# Nanobody loops against a nucleotidyltransferase domain, mutation by mutation

Target, a nucleotidyltransferase domain-containing protein from Actinomycetota: MNPQQVIARRRAEQAALIARAERFAQTLAGELGVDAVVVFGSVARGDFNDCSDIDVLVVAEHLPQRALDRFAVLGDPPDPVRPVAWTPAEWRHERRRANPIAVEALEHGVWLQGPPQALDVSPDG

Starting nanobody: QVQLQESGGGLVQAGGSLRLSCAASGNIPSFYNMGWYRQAPGKEREFVAAIGFAGLANYADSVKGRFTISRDNAKNTVYLQMNSLKPEDTAVYYCASGNPLYWGQGTQVTVSS

Structure prediction before any mutation:
Amino acid sequence: MNPQQVIARRRAEQAALIARAERFAQTLAGELGVDAVVVFGSVARGDFNDCSDIDVLVVAEHLPQRALDRFAVLGDPPDPVRPVAWTPAEWRHERRRANPIAVEALEHGVWLQGPPQALDVSPDG
Amino acid sequence: QVQLQESGGGLVQAGGSLRLSCAASGNIPSFYNMGWYRQAPGKEREFVAAIGFAGLANYADSVKGRFTISRDNAKNTVYLQMNSLKPEDTAVYYCASGNPLYWGQGTQVTVSS
């Protein structure tokens, strides 16, 4: 297999993983007020392997205050999708703190929805 | 170098319809969202619609119910069906991909009274 064929295969594998995250995102309840959905981590960077999770950050307006209760409102994410849910205020706070999830999302994220104007993201040119 | 090529713009009467197309080159990852922004004279560019590889679509409030975005992954092409057009829809429509990282050159849509 030549280098071009290897790259094409990796891009197709990445696309399949992204599509699984997008199908999960389509299941999110409308009343959550979802502002953004972004894939981060190895799948977004392209350095995934057969054992990698699909890491997804969901930014939504109407989340339970307790983190444990948030899994219940996100439905039943299919393996290997691993969601994290933040409010817009938490996104802004974690970005200011340089939380690794926020840094990864801004640098390498594959945004399935958003980013909305309310998120404090990198400026456009 | 053009990586996103728009087509289908033109002049149409209020209440009419247009269908925009945007073809992406193979250099743009197929899993990136693709969508449309528009810019009227003297105004900032604004979001219109976007759709993901698996079909997740979202719309600006001003166009919901009138515009429909769709995607043909085999052709790396997205379409914007614009129905019930109003004079305030007059703008240059830009195809975009990524967050967005890539922009097309734009196609003019003019809606006459």

Residues are numbered straight along each chain as shown, not by an antibody scheme. All structures and binding outcomes here came from a structure prediction model; nothing was measured in an assay.

The site combines a helix (R11 to Q26), a strand (V110 to Q113) and a loop around G114 and P115. The helix offers small and greasy residues (A15, I18, A19) beside charged ones (R11, E22, R23). In the starting model, the nanobody's F31 in CDR1 sat on Q14, A15, I18 and V110, and N33 bonded to the strand's backbone. CDR2, residues 53 to 58, ran along A19, E22 and Q26, while N99 in CDR3 touched W111 and P115.

Each mutant below was compared with the incumbent, the best design up to that point.

## CDR2 and the residues around it

The first mutant was A54→L + N58→S, both in CDR2. A54 touched the target's A19 and E22, with backbone hydrogen bonds to E22 and Q26; N58 rested on Q113. The pair was predicted to bind more tightly and became the incumbent. L54 now reached A19, E22 and R23, and the S58 side chain bonded to the backbone of G114. N33 lost its contacts with L112. The larger greasy side chain at 54 probably covered more of the helix, but the two mutations were not separated.

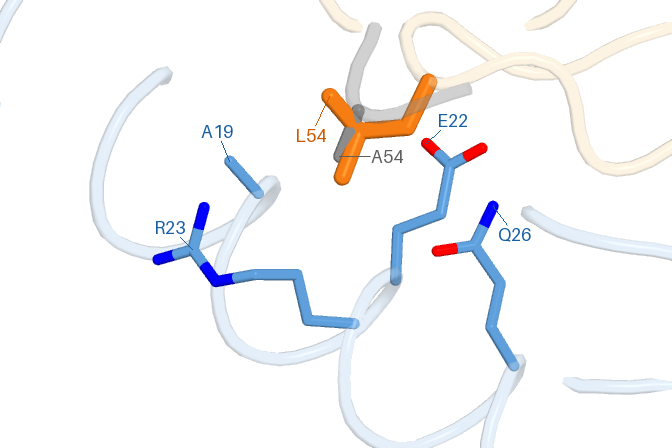
A54→L with the old side chain in gray, the new one in orange and target residues A19, E22, R23 and Q26 in blue. Throughout, dashed lines are the polar contacts of just the one model drawn; the text follows the consensus of the predictions, so the two can differ.

Next came F31→Y + G55→Q. F31 packed on Q14, A15, I18 and V110, and G55 made a backbone hydrogen bond to E22. This mutant was predicted to bind much more weakly, and the incumbent stayed. The model settled on no reliable placement, so there are no new contacts to read. A polar hydroxyl in a greasy pocket and a long side chain in place of glycine are both plausible problems.

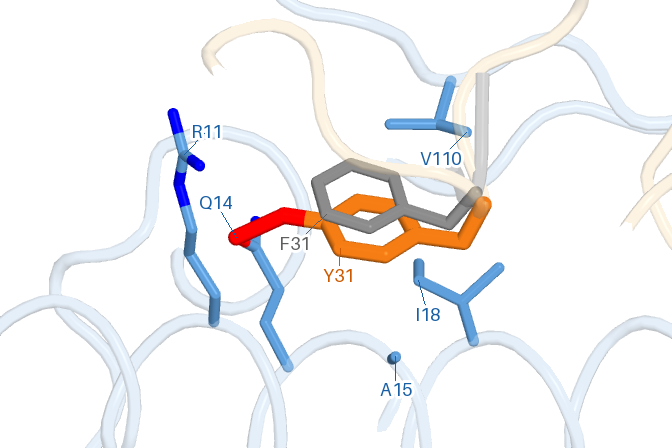
F31→Y near target residues R11, Q14, A15, I18 and V110.

L56→T + N99→Q changed CDR2 and CDR3 together. L56 packed on E22, Q26, L112 and Q113 and held E22 through its backbone. The N99 side chain bonded to the backbone of L106 and lay against W111 and P116. The prediction was weaker binding, and the incumbent was kept. T56 gained side-chain hydrogen bonds to E22 and Q26 but lost L112; Q99 kept only W111. Lost greasy contact at 56 and the lost bond at 99 may both have counted.

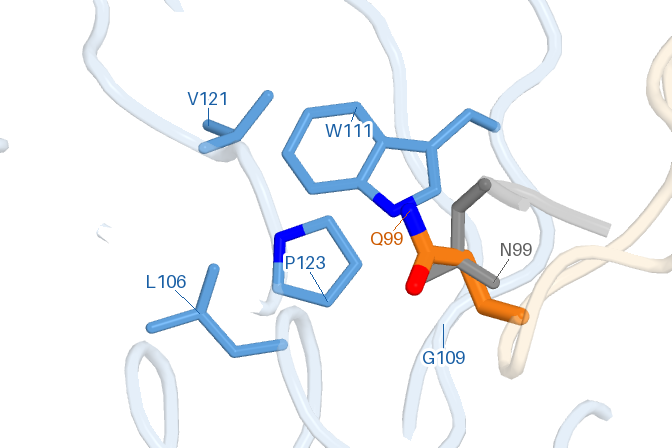
N99→Q, with the old binder laid onto the new pose, near target residues L106, G109, W111, V121 and P123.

In N33→L + G55→M, N33 started with a side-chain hydrogen bond to the backbone of W111, and G55 with its backbone bond to E22. Predicted binding fell sharply, leaving the incumbent in place. Again the model gave no trustworthy pose. Leucine cannot make the hydrogen bond that N33 made, which may be part of the cost, though G55→M was never tested alone.

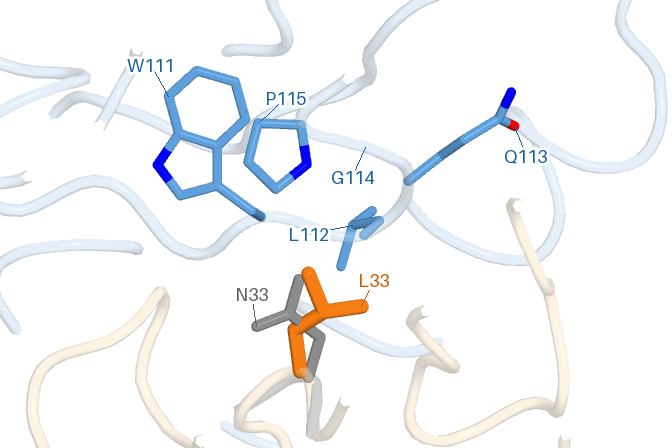
N33→L near target residues W111, L112, Q113, G114 and P115.

L56→A + S58→G trimmed two CDR2 side chains. L56 covered E22, Q26, L112 and Q113, while the S58 side chain bonded to the backbone of G114. The mutant was expected to bind much more weakly, so the incumbent held. No dependable pose emerged. Both replacements remove side-chain contacts outright, the simplest likely explanation, but their shares cannot be divided.

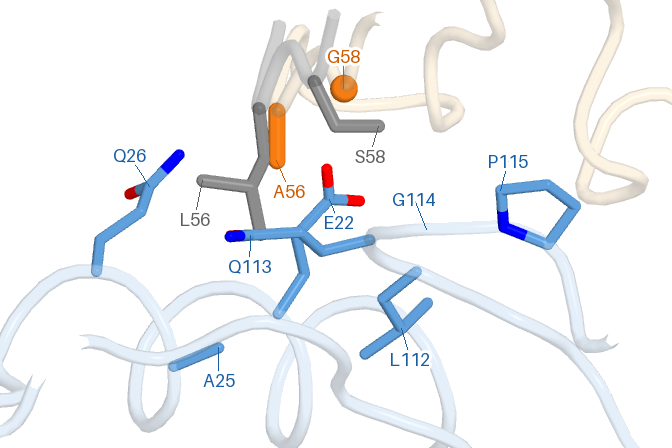
L56→A and S58→G near target residues E22, A25, Q26, L112, Q113, G114 and P115.

A57→T was tested by itself. A57 sat between those two positions and had no steady contact with the target. Predicted binding was essentially unchanged, and the incumbent was retained. T57 only grazed Q113. A side chain that mostly misses the target would be expected to matter little.

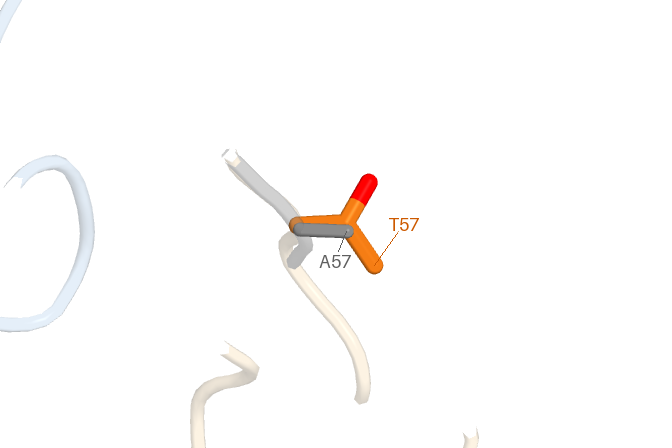
A57→T, with no target residue close enough to be drawn.

## F31 in CDR1 and the tip of CDR3

G26→Y + F31→W placed two large aromatic residues in CDR1. G26 came only marginally close to R11; F31 had its usual four partners, Q14, A15, I18 and V110. The model predicted much weaker binding, and the incumbent was unchanged. W31 kept all four partners and added R11, but the neighboring Y32 lost V110 and Y26 found no steady contact. Tryptophan's extra size may have crowded the pocket, although G26→Y could also be responsible.

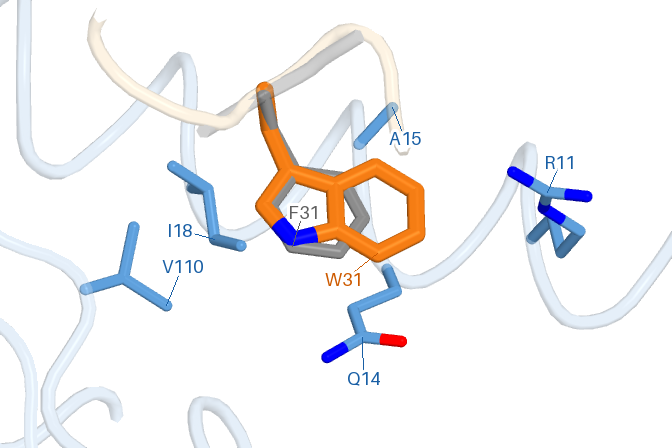
F31→W near target residues R11, Q14, A15, I18 and V110.

F31→K + G52→H came next. F31 was in the same greasy pocket, and G52, in CDR2, lay at the edge of contact with E22 and L112. This mutant, too, was predicted to bind far more weakly, and it was not carried forward. Its pose was too uncertain to interpret. A positive charge is a poor match for A15, I18 and V110, a likely though unisolated reason.

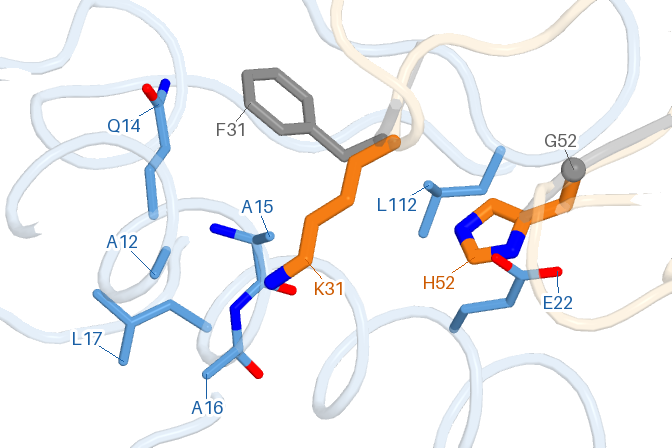
F31→K and G52→H, laid onto the earlier design's pose, near target residues A12, Q14, A15, A16, L17, E22 and L112.

F31→Y returned in F31→Y + N99→Y. F31 packed on its four partners, and N99 combined a side-chain bond to the L106 backbone with contact to W111 and P116. The pair was predicted to bind much more weakly, and the incumbent remained. Y31 kept every old partner and even gained a hydrogen bond to Q14. Y99, however, kept only W111, and S58 lost its bond to G114. Those lost bonds may have contributed; the contacts at 31 do not explain the drop.

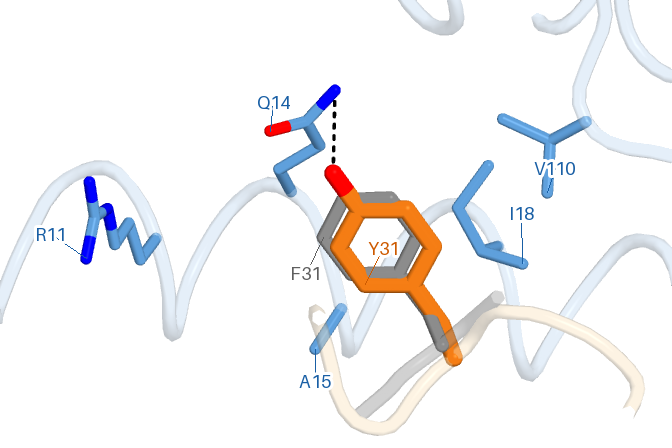
F31→Y near target residues R11, Q14, A15, I18 and V110.

N99→L + P100→R altered neighboring CDR3 residues. N99 had the contacts just described, and P100 was only just within reach of Q117. Binding was predicted to be weaker, and the incumbent stayed. There were gains: L99 packed on W111, P115 and V121, and the R100 side chain bonded to the backbone of V121. But leucine could not replace the hydrogen bond to L106, and F47 lost P115. That missing bond is a reasonable suspect, with P100→R unresolved.

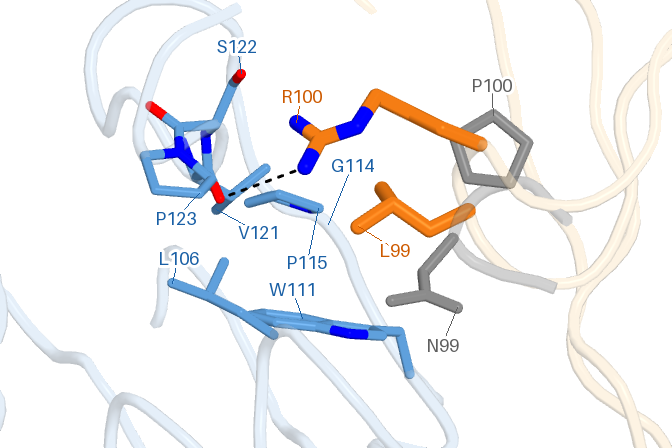
N99→L and P100→R near target residues L106, W111, G114, P115, V121, S122 and P123.

## Positions 32, 33 and 53

N33→S was a single mutation in CDR1. N33's side chain bonded to the backbone of W111. The mutant was predicted to bind more tightly and became the incumbent. S33 made the same hydrogen bond, while N27 gained a backbone bond to R11 and P29 packed on R11. Serine may simply do the job with less bulk.

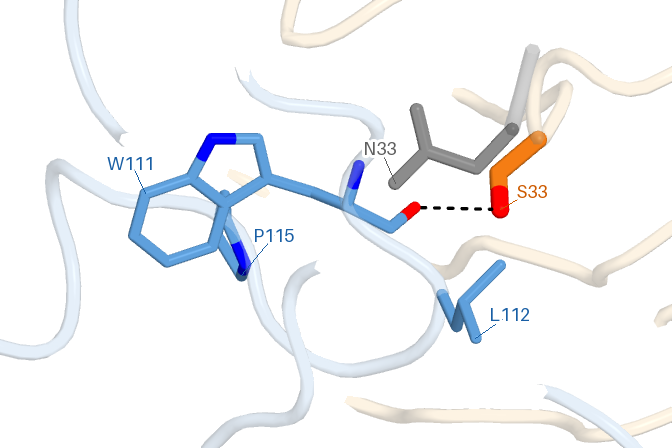
N33→S near target residues W111, L112 and P115.

Y32→F + F53→L was built on that design. Y32 packed on V110, and F53 made a backbone hydrogen bond to E22. The pair was predicted to bind more tightly still, and both mutations were carried forward. F32 still packed on V110, and L53 kept the backbone bond to E22. The contacts therefore do not account for the gain, nor do they say which mutation supplied it.

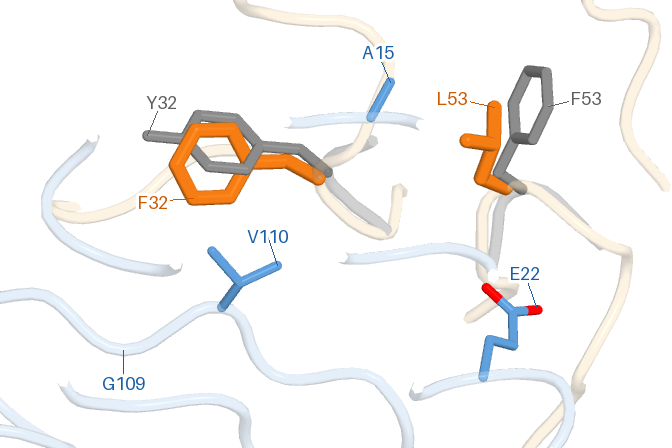
F53→L and Y32→F near target residues A15, E22, G109 and V110.

S33→N put asparagine back at 33 in the new background. S33 held the W111 backbone through its side chain. Predicted binding was weaker, so the incumbent kept serine. N33 bonded to the backbones of both W111 and L112 and packed on L112, yet F32 lost V110. More contacts at one position did not mean a better prediction; asparagine's larger size may have disturbed its neighbor.

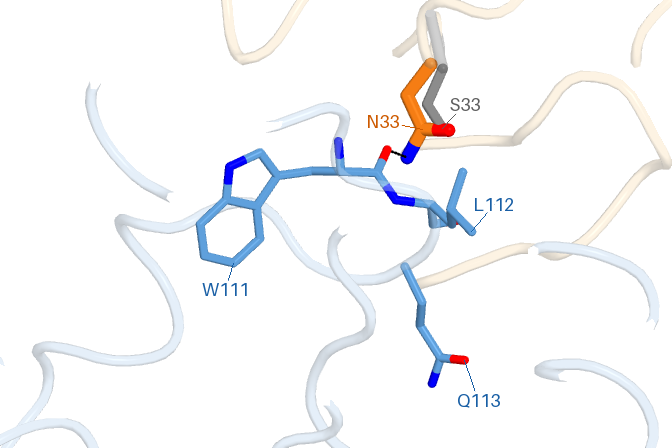
S33→N near target residues W111, L112 and Q113.

S33→N + L53→I repeated that change with a second one in CDR2. S33 bonded to W111, and L53 held E22 through its backbone. The mutant was predicted to bind much more weakly, and the incumbent stood. N33 made the same contacts as before, and I53 kept E22 while adding A19. Because S33→N alone cost less, isoleucine probably added to the loss. Its branched shape may suit the spot less well, but its contacts do not show why.

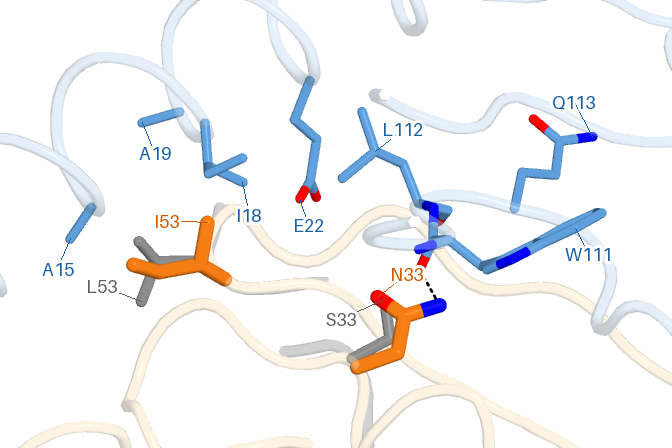
S33→N and L53→I near target residues A15, I18, A19, E22, W111, L112 and Q113.

## CDR2 along the helix and strand

L54→R + L56→H replaced two greasy side chains with polar ones. L54 packed on A19, E22 and R23; L56 packed on E22, Q26 and L112. Both also held E22 through their backbones. Much weaker binding was predicted, and the incumbent was kept. The model found no firm pose. Arginine near the target's R23 may have been repelled, and both mutations gave up greasy surface, but the two were not separated.

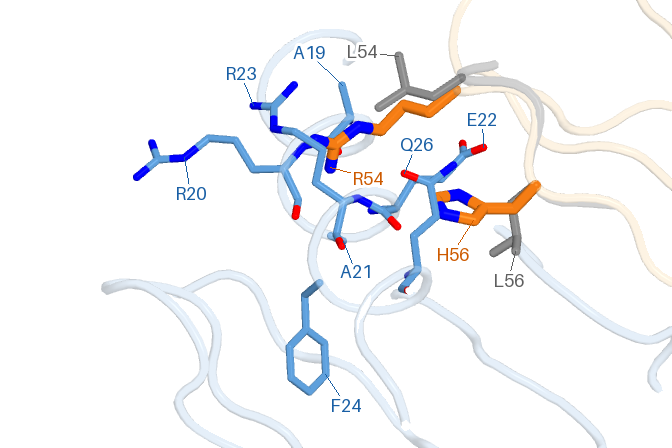
L56→H and L54→R, laid onto the earlier design's pose, near target residues A19, R20, A21, E22, R23, F24 and Q26.

In G52→N + S58→Y, G52 made only slight contact with E22, and the S58 side chain bonded to the backbone of G114. The mutant was predicted to bind far more weakly, so the incumbent was not replaced. No reliable pose was available. Both new side chains are larger than the old ones, and crowding is the likeliest simple reason.

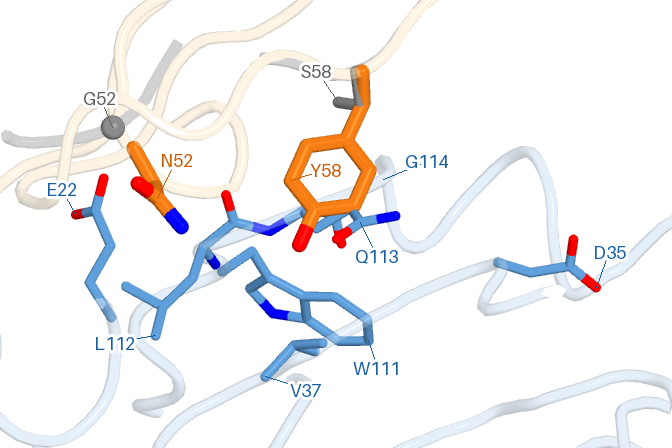
S58→Y and G52→N, laid onto the earlier design's pose, near target residues E22, D35, V37, W111, L112, Q113 and G114.

L53→F tested position 53 alone. L53's steady contact was its backbone bond to E22. Reverting it to phenylalanine was predicted to weaken binding greatly, and leucine stayed. F53 kept the E22 bond, but F47 lost P115. The bulkier ring may fit less well here. The result also suggests that F53→L mattered to the earlier gain it shared with Y32→F.

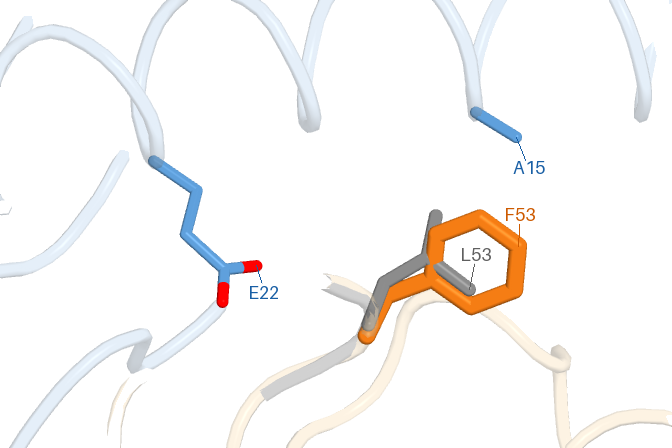
L53→F near target residues A15 and E22.

L56→F was also a single mutation. L56 packed on E22, Q26 and L112 and bonded to E22 through its backbone. The prediction was much weaker binding, and the incumbent kept leucine. F56 retained the E22 bond and touched E22, A25, Q26 and Q113, but it lost L112, and S58 lost its bond to G114. The larger ring probably displaced useful neighboring contacts.

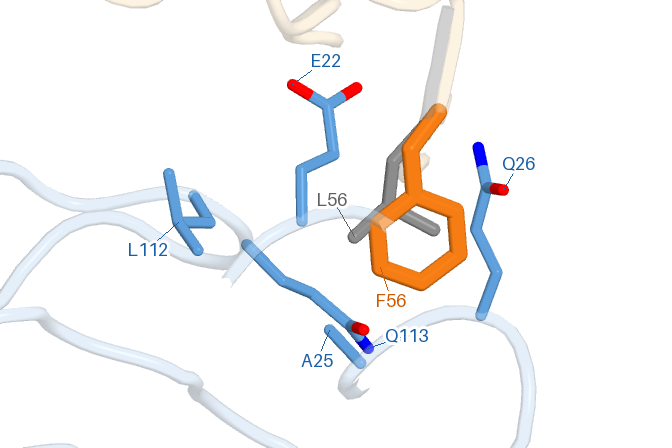
L56→F near target residues E22, A25, Q26, L112 and Q113.

F32→Y + G52→L joined a CDR1 reversion to a CDR2 change. F32 packed on V110, and G52 barely met E22. The pair was predicted to bind much more weakly, and the incumbent stayed. Y32 still packed on V110, and L52 gained E22 and L112. Meanwhile S33 lost W111, L56 lost L112 and S58 lost G114. Leucine's bulk at 52 may have disrupted these neighbors, though F32→Y was not isolated.

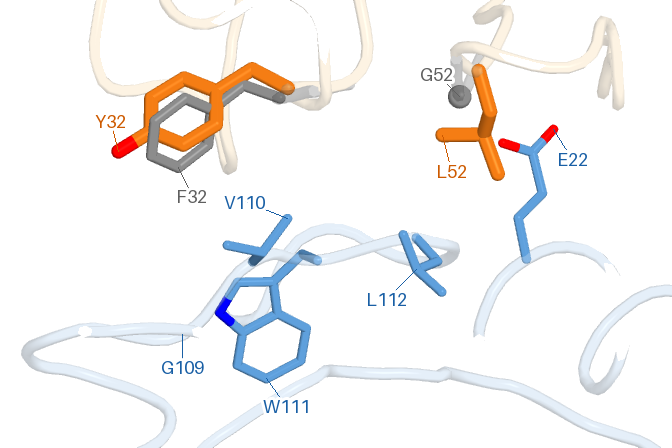
G52→L and F32→Y near target residues E22, G109, V110, W111 and L112.

## The final design and what this target wants

The overall best design carried A54→L, N58→S, N33→S, Y32→F and F53→L, and was predicted to bind far more tightly than the start.

Final nanobody: QVQLQESGGGLVQAGGSLRLSCAASGNIPSFFSMGWYRQAPGKEREFVAAIGLLGLASYADSVKGRFTISRDNAKNTVYLQMNSLKPEDTAVYYCASGNPLYWGQGTQVTVSS

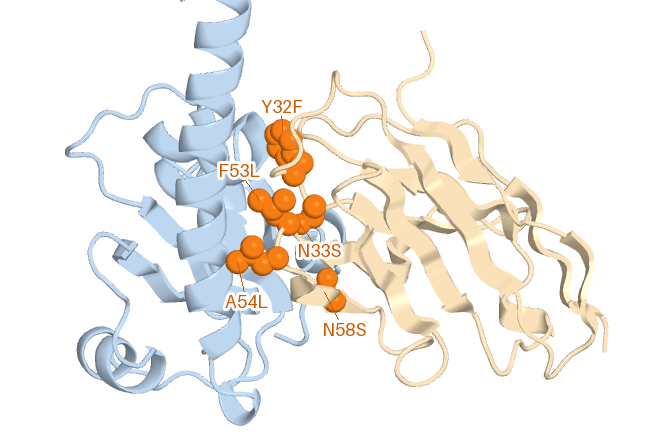
The whole final complex, with the target in pale blue, the binder in pale orange and the side chains that differ from the start as orange spheres.

In CDR1, the predictions favor phenylalanine at 31, set against Q14, A15, I18 and V110. Tyrosine, tryptophan and lysine all came with much weaker predictions, though always beside a second mutation. Position 33 has the clearest evidence: serine was favored over asparagine in both single tests. It needs a small side chain that can bond to the W111 backbone. Phenylalanine at 32 packs on V110, but its advantage over tyrosine was never isolated.

In CDR2, leucine is favored at 53, 54 and 56. The evidence is firmest against phenylalanine at 53 and 56, where it was tested alone. Leucine at 54 spans A19, E22 and R23, but its benefit arrived together with serine at 58. That serine reaches the G114 backbone; glycine and tyrosine fared poorly there, again in pairs. Glycine is the safer choice at 52 and 55, since every larger replacement appeared in a much weaker predicted mutant, none of them tested alone. Position 57 tolerated threonine.

In CDR3, asparagine at 99 bonds to the backbones of L106 and G109. Glutamine, tyrosine and leucine all lost the L106 bond in mutants predicted to be weaker, each with a partner mutation.

What to avoid is extra bulk in the close-fitting parts of CDR2, charge in the greasy pocket under F31, and judging a mutation by its contact list alone. Several mutants gained contacts and were still predicted to bind more weakly.